Student: The target is a PqqD family protein from Bacillus, with this sequence: MLRILLNKDLLVYEENNEMILINMVKNKFYALDYMGTVIWKEIVREKNVKKIIEYICNEFNAEYQEVEDDILNFIFELKKAGVIKIA

The starting binder is this nanobody: EVQLVESGGGLVQPGGSLRLSCAASGFFFGSSDMSWVRQAPGKGLEWVADIKSNDGKTYYVDSVKGRFTISRDNAKKSLYLQMNSLRAEDTAVYYCARNSPIRLVGEPSFHRGQGTLVTVSS

Modelled complex:
Amino acid sequence: MLRILLNKDLLVYEENNEMILINMVKNKFYALDYMGTVIWKEIVREKNVKKIIEYICNEFNAEYQEVEDDILNFIFELKKAGVIKIA
Amino acid sequence: EVQLVESGGGLVQPGGSLRLSCAASGFFFGSSDMSWVRQAPGKGLEWVADIKSNDGKTYYVDSVKGRFTISRDNAKKSLYLQMNSLRAEDTAVYYCARNSPIRLVGEPSFHRGQGTLVTVSS
Repeated sequence: MLRILLNKDLLVYEENNEMILINMVKNKFYALDYMGTVIWKEIVREKNVKKIIEYICNEFNAEYQEVEDDILNFIFELKKAGVIKIA
Repeated sequence: EVQLVESGGGLVQPGGSLRLSCAASGFFFGSSDMSWVRQAPGKGLEWVADIKSNDGKTYYVDSVKGRFTISRDNAKKSLYLQMNSLRAEDTAVYYCARNSPIRLVGEPSFHRGQGTLVTVSS
């Protein structure tokens, strides 16, 4: 089971259902669109990837396989940005 | 795998119209912000139009406002660009693009198809 760990040095700014994540150590700014913001908030609340996928599928009446691929790609991008770590 | 396949390009006279289509697969289309971008011969990529996934709002580069209309059909996983009053300067390869839900500020991030050529010429 993959474990998601949030970077403690993040600053988060939200406006109009979108978000800016700031890696304070690297001084890098990342923009999340609407769906990116929804997924990020669910990651913060629930760190179990399967449960995150199920939540998005139910809330948006979406196909599990498409959501799974999108979530895993999004998590990979967050890791690459230094916003999260995978244990 | 994200796949975007553009179609509908061709040769038209100035003042003419074309409708571009994009068939999308391999991602949750309904949650994705979508764009059209174009590349004129010998030039860089130019953003043309956006459509937001959450509220359907549309945005255009000034040079096409009032002439081009972006639209989407989430049930068909399709993106469209209606191009009216075409001009020679609209000649370009047009690409359908899925915007990344996360991007480094100041750096565009998108996945695009292979493009469809639009030539506006007498």

Every structure and binding effect discussed here is a computed prediction, not a measurement.

In the first trial, can the binder with K52Q and L104I out-bind its parent, the starting design?

Tutor: No, it is predicted to fall short. In the parent, K52 in CDR2 forms a salt bridge with target E18, and L104 in CDR3 rests against target K28 and Y30. The variant cannot be placed reliably on the target, so its contacts are unknown, and either substitution could be responsible. Neither is kept.

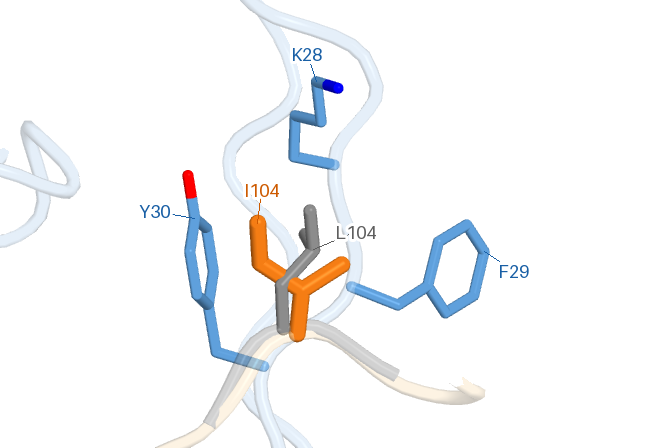
Binder L104I beside target K28, F29 and Y30, with the old side chain gray, the new one orange and target residues blue. Only one of the repeated predictions is pictured each time, with dashes for its possible hydrogen bonds; some don't hold up in repeat predictions, and the text doesn't count them.

Student: Briefly: V105I and binding?

Tutor: No predicted effect. Binder V105 in CDR3 makes a backbone hydrogen bond with target F29 and leans on F29 and Y30. Isoleucine preserves this and also reaches target I20 and A31. A slightly larger branched side chain apparently fits without adding anything useful, so valine stays.

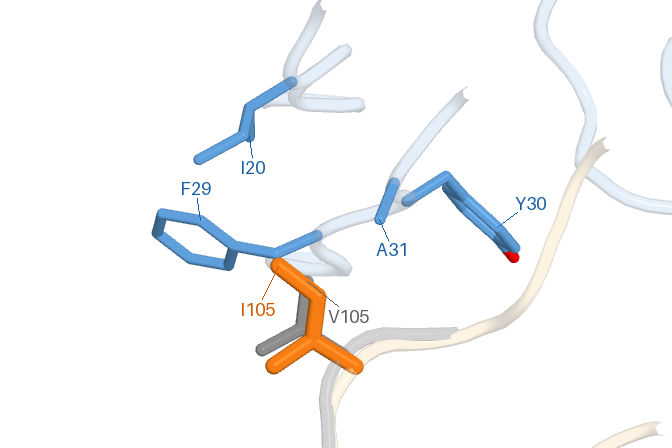
Binder V105I with target I20, F29, Y30 and A31.

Student: Evaluate the effect of L104W on affinity.

Tutor: Predicted affinity decreases sharply. Leucine lies against K28 and Y30 on a target strand, whereas tryptophan leaves no dependable model of the complex. This substitution comes alone, so position 104 itself matters, perhaps because a bulky ring cannot fit along that strand.

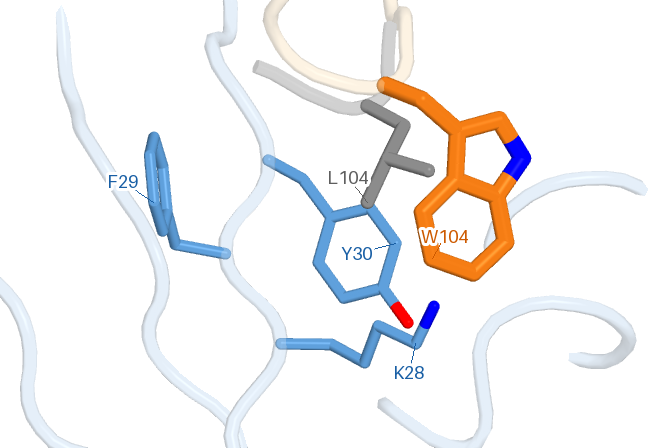
Binder L104W with target K28, F29 and Y30.

Student: Tell me whether S100D with L104F improves affinity.

Tutor: No, computed affinity drops steeply. Binder S100 only grazes target D33, while L104 sits on target K28 and Y30, and the variant has no trustworthy bound structure. Aspartate might repel target D33, and phenylalanine might share tryptophan's difficulty fitting, but the trial cannot separate them. The starting design remains the parent.

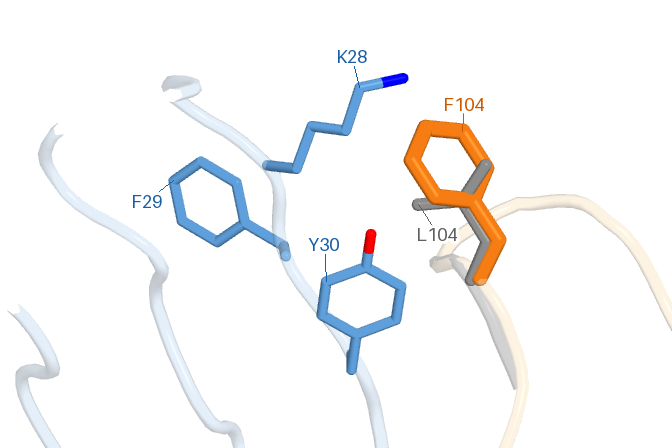
Binder L104F with target K28, F29 and Y30.

Student: How would N54H change the interaction?

Tutor: It is predicted to strengthen it, and H54 is carried forward. Both asparagine and histidine at this CDR2 position touch Y34 on a target helix. The flat imidazole ring may lie better against tyrosine, although the unchanged contacts do not establish that.

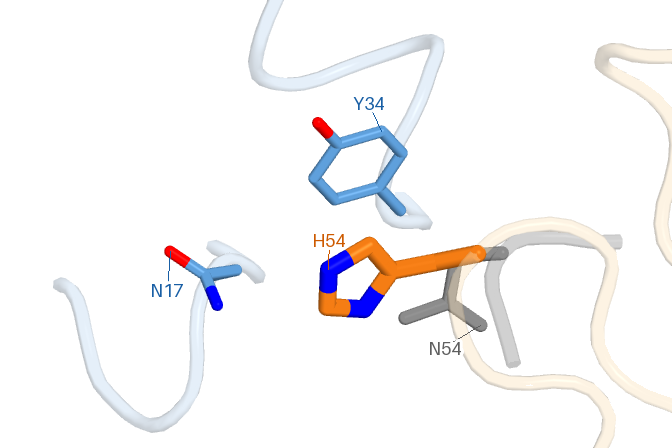
Binder N54H with target N17 and Y34.

Student: Would H54W with S100K tighten or loosen the grip?

Tutor: Loosen it, in the model. Binder W54 meets target Y34 just as histidine does. K100 in CDR3 skims target D33, as serine does, and also E77, without forming a salt bridge to either. These contacts do not explain the loss, and the parent keeps H54 and S100.

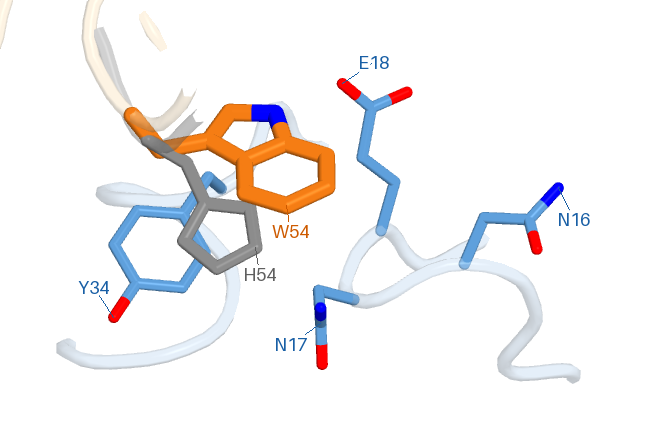
Binder H54W with target N16, N17, E18 and Y34.

Student: Can the V105F variant out-bind the parent?

Tutor: No, it is expected to fall far short. Phenylalanine retains the backbone bond and packing with target F29 and reaches I20 and A31, but gives up Y30. Isoleucine reaches those same residues while holding Y30 and is tolerated, which suggests that this site suits a compact branched side chain better than a ring.

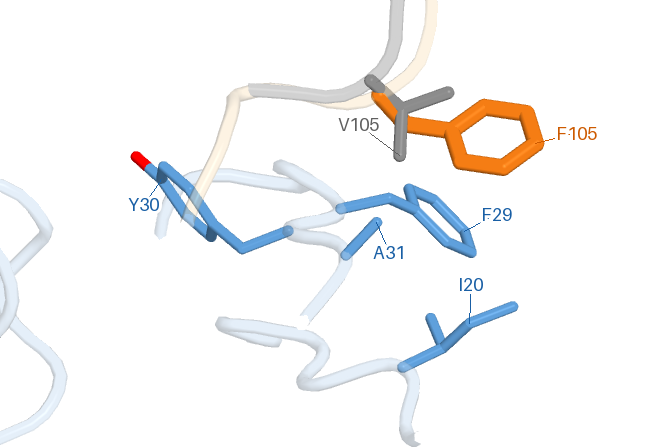
Binder V105F with target I20, F29, Y30 and A31.

Student: Briefly: I102T plus R103N, and binding?

Tutor: They severely impair predicted binding. In the parent's CDR3, I102 nestles among target Y30, L32, F74 and E77, between a strand and a helix, while R103 touches target A31 and pairs with its backbone. The variant finds no reliable placement. A smaller, polar threonine plausibly suits that largely hydrophobic pocket poorly, though R103N may contribute too.

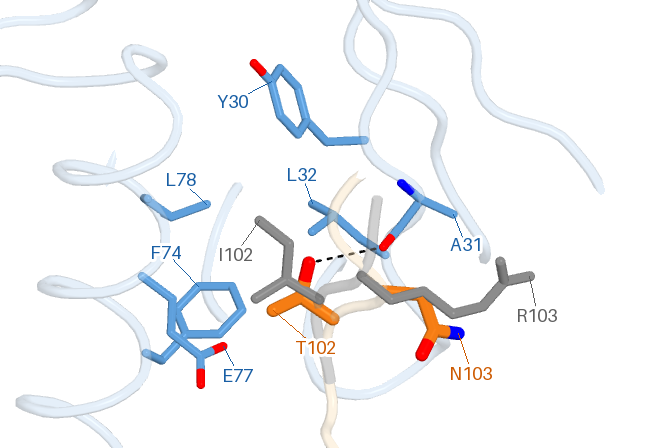
Binder I102T and R103N with target Y30, A31, L32, F74, E77 and L78.

Student: Evaluate the effect of F28V with S100Y on affinity.

Tutor: Modelled affinity decreases. Binder F28 in CDR1 lies against target F60 and A62. Valine keeps A62 and the backbone hydrogen bond to target D70, but trades F60 for E66 and V67, leaving binder S31 to meet F60. Y100, like serine, hardly reaches target D33. Losing the contact between aromatic rings is a plausible cost, but F28V is not tested alone.

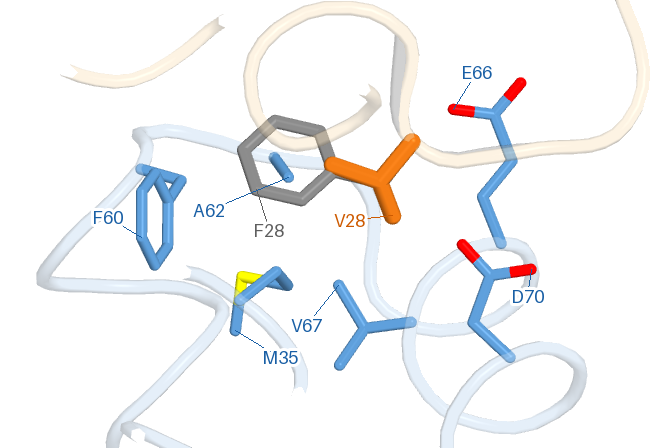
Binder F28V with target M35, F60, A62, E66, V67 and D70.

Student: Tell me whether D33E in the binder improves affinity.

Tutor: No, predicted affinity is steady. The binder's D33, in CDR1, sits near two acidic target residues, E18 and the target's own D33. Glutamate is longer but carries the same charge, so any repulsion presumably remains. The parent is unchanged.

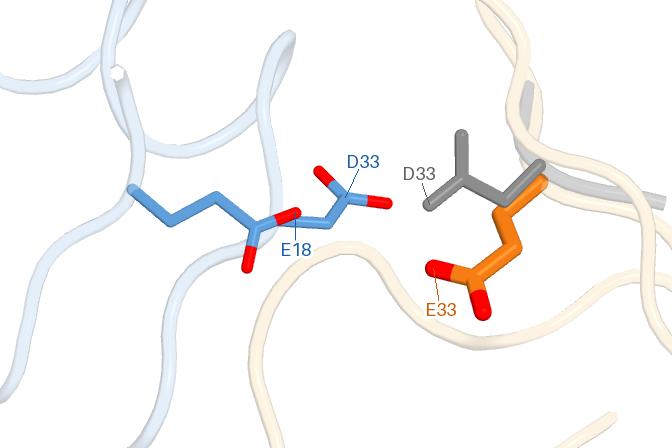
Binder D33E with target E18 and D33.

Student: With H54 in place, would V105I tighten or loosen the grip?

Tutor: Neither, according to the prediction. Isoleucine again adds target I20 and A31 to valine's contacts with F29 and Y30, and the backbone bond survives. Touching more of the target is not automatically an advantage, and V105 stays.

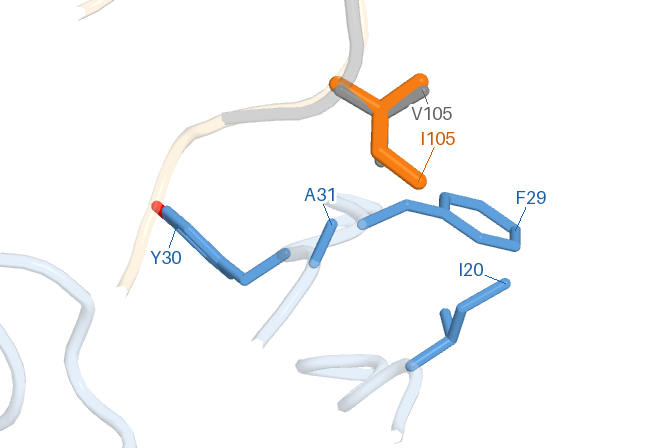
Binder V105I with target I20, F29, Y30 and A31.

Student: How would D33N with I102F change the interaction?

Tutor: It is not expected to change it. Binder N33 removes the like-charge pairing with target E18 and D33, and only brushes the latter. F102 keeps isoleucine's contacts with target Y30, L32, F74 and E77 and extends to L78, A81 and V83. Both look helpful, so the contacts leave the tie unexplained. Neither is carried forward.

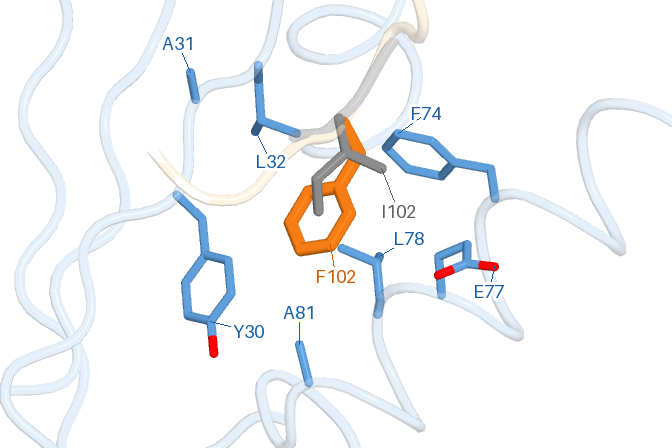
Binder I102F with target Y30, L32, F74, E77, L78 and A81.

Student: Can the variant with S31W and K52Y out-bind the parent?

Tutor: Yes, it is predicted to, and it becomes the parent. Binder S31 in CDR1 touches target M35, whereas tryptophan spreads over Y34, M35, V38, I39, I56, F60 and D70, and hydrogen-bonds to D70. Y52 gives up lysine's salt bridge and scarcely reaches target E18. Binder H54 also gains target N17, and binder P101 gains M35. Covering that mostly hydrophobic surface may help, but the credit belongs to the pair.

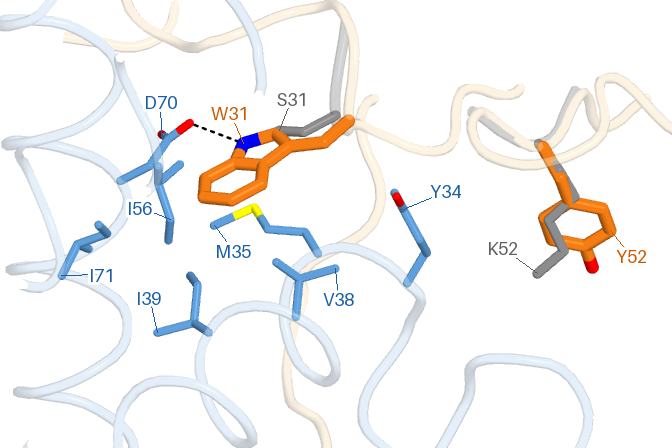
Binder S31W and K52Y with target Y34, M35, V38, I39, I56, D70 and I71.

Student: Briefly: R103W and binding?

Tutor: It impairs modelled binding, so arginine stays. Tryptophan keeps the backbone bond and packing with target A31 and adds L32 and D33. Elsewhere, though, binder W31 loses target Y34 and V38, and binder H54 loses N17. The ring may shift the binder enough that a local gain costs contact in the other loops.

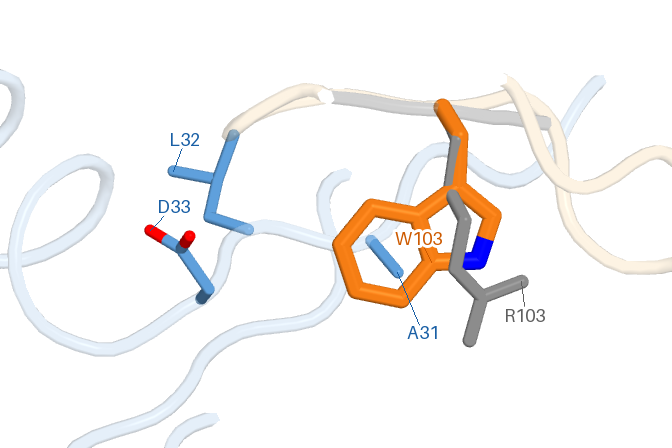
Binder R103W with target A31, L32 and D33.

Student: Evaluate the effect of P101M with V105I on affinity.

Tutor: There is no discernible effect on computed affinity. Binder P101 in CDR3 pairs with the backbone of target D33 and touches M35 and F74. Methionine retains these and adds packing against D33, G36, I39 and D70, while I105 again adds target I20 and A31. Meanwhile, binder F28 exchanges target F60 for E66 and V67, and binder W31 exchanges Y34 and V38 for V67. Gains and losses may cancel, and neither substitution is kept.

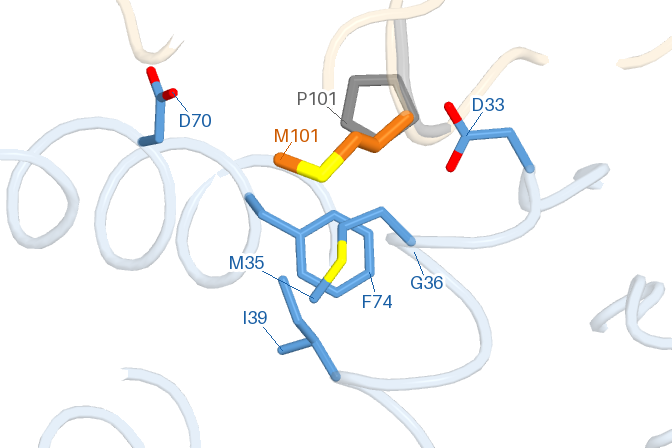
Binder P101M with target D33, M35, G36, I39, D70 and F74.

Student: Tell me whether W31G with P101H improves affinity.

Tutor: Yes, predicted affinity improves, and both enter the parent. Glycine surrenders tryptophan's broad contact and only grazes target M35, and binder H54 loses target N17. H101 keeps the backbone bond to target D33 and the contacts with M35 and F74, while adding packing against D33 and G36 and a further hydrogen bond to D33. That polar match may outweigh the lost surface, or glycine may let CDR1 settle differently. The trial isolates neither.

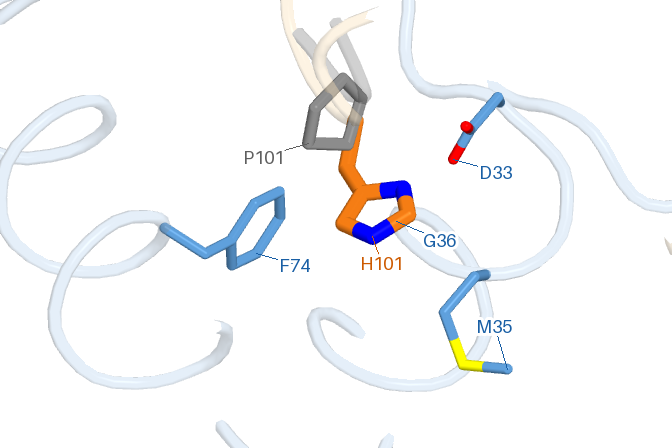
Binder P101H with target D33, M35, G36 and F74.

Student: Would F27H with R103V tighten or loosen the grip?

Tutor: Loosen it, by prediction. Binder position 27 in CDR1 only skirts target E66 and D70 with either ring. V103 holds the backbone bond to target A31 but loses arginine's packing there, and binder V105 also loses the contact it has with A31 in this parent. A looser fit along the strand is a reasonable inference, though F27H may share the blame.

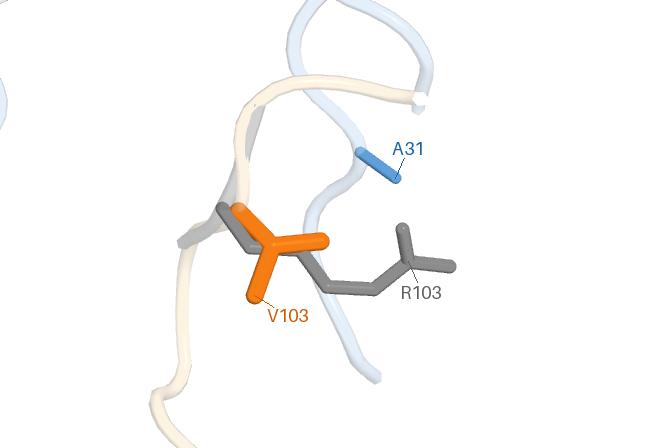
Binder R103V with target A31.

Student: How would S100T change the interaction?

Tutor: The model suggests no change. Serine and threonine both make only glancing contact with target D33, so the added methyl group probably has little to rest against. The parent keeps S100.

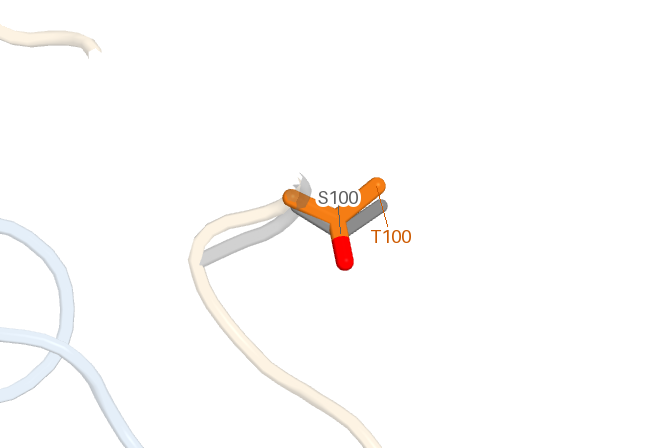
Binder S100T, with no target residue close enough to be drawn.

Student: Can the variant with F27H and F28E out-bind the parent?

Tutor: No, it is predicted to fall far short. In this parent, F28 sits among target M35, F60, A62 and V67, with its backbone bonded to D70. Glutamate loses all of that and merely brushes target E66. Binder H27 now rests on E66, and binder H101 gains a hydrogen bond to D70, without making up the loss. The likeliest cause is a negative charge on a hydrophobic patch bordered by acids, although F28E is not isolated.

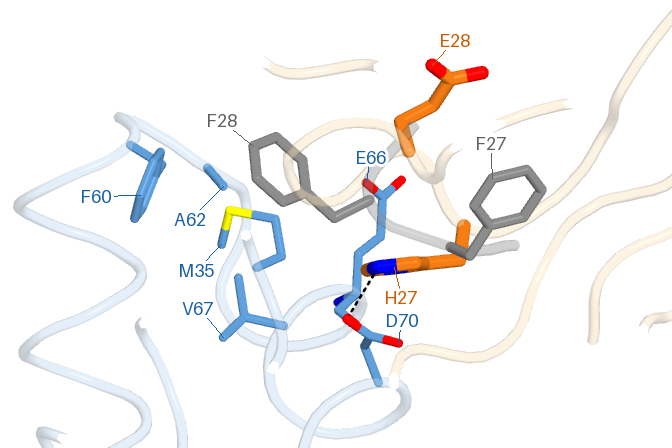
Binder F28E and F27H with target M35, F60, A62, E66, V67 and D70.

Student: Which design is best overall?

Tutor: The one carrying S31G, K52Y, N54H and P101H relative to the start. It is predicted to bind far better than the starting design, and its interface is modelled with confidence. Its sequence is: EVQLVESGGGLVQPGGSLRLSCAASGFFFGGSDMSWVRQAPGKGLEWVADIYSHDGKTYYVDSVKGRFTISRDNAKKSLYLQMNSLRAEDTAVYYCARNSHIRLVGEPSFHRGQGTLVTVSS

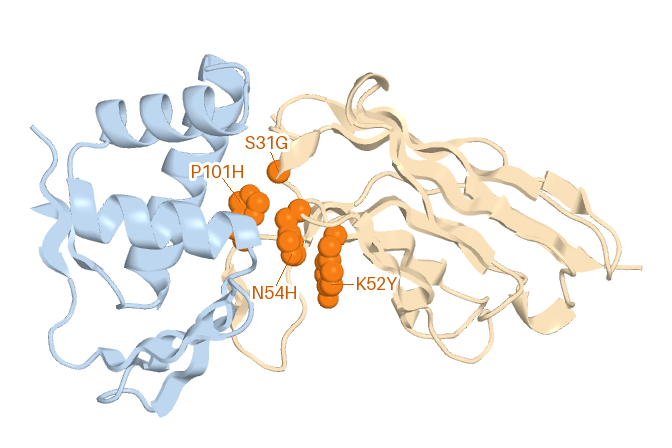
The whole final complex, with the target pale blue, the binder pale orange and side chains that differ from the start as orange spheres.

Student: What does this target want from a binder?

Tutor: The predictions favor a CDR3 lying along the target's strand, with binder positions 101, 103 and 105 making backbone hydrogen bonds to target D33, A31 and F29. On that frame they favor histidine at 101, seen together with glycine at 31, and a sizeable hydrophobic residue at 102 for the pocket around target L32 and F74. Arginine is preferred at 103, leucine at 104, and valine or isoleucine at 105.

Outside CDR3, they favor phenylalanine at binder 28 against the patch around target F60, and histidine at 54 against target Y34. Binder K77 and R98 form salt bridges with target E66 and D70, though no trial varies them, while the bridge from binder 52 appears dispensable.

The predictions argue against large aromatic rings at binder positions 103 to 105. With less certainty, because the substitutions come in pairs, they also disfavor a small or acidic residue at 28, a polar one at 102, a short one at 103, and a charged or bulky one at 100. Extra contact alone often brings no predicted gain, so each substitution is best judged by what it preserves across the whole interface as well as what it adds.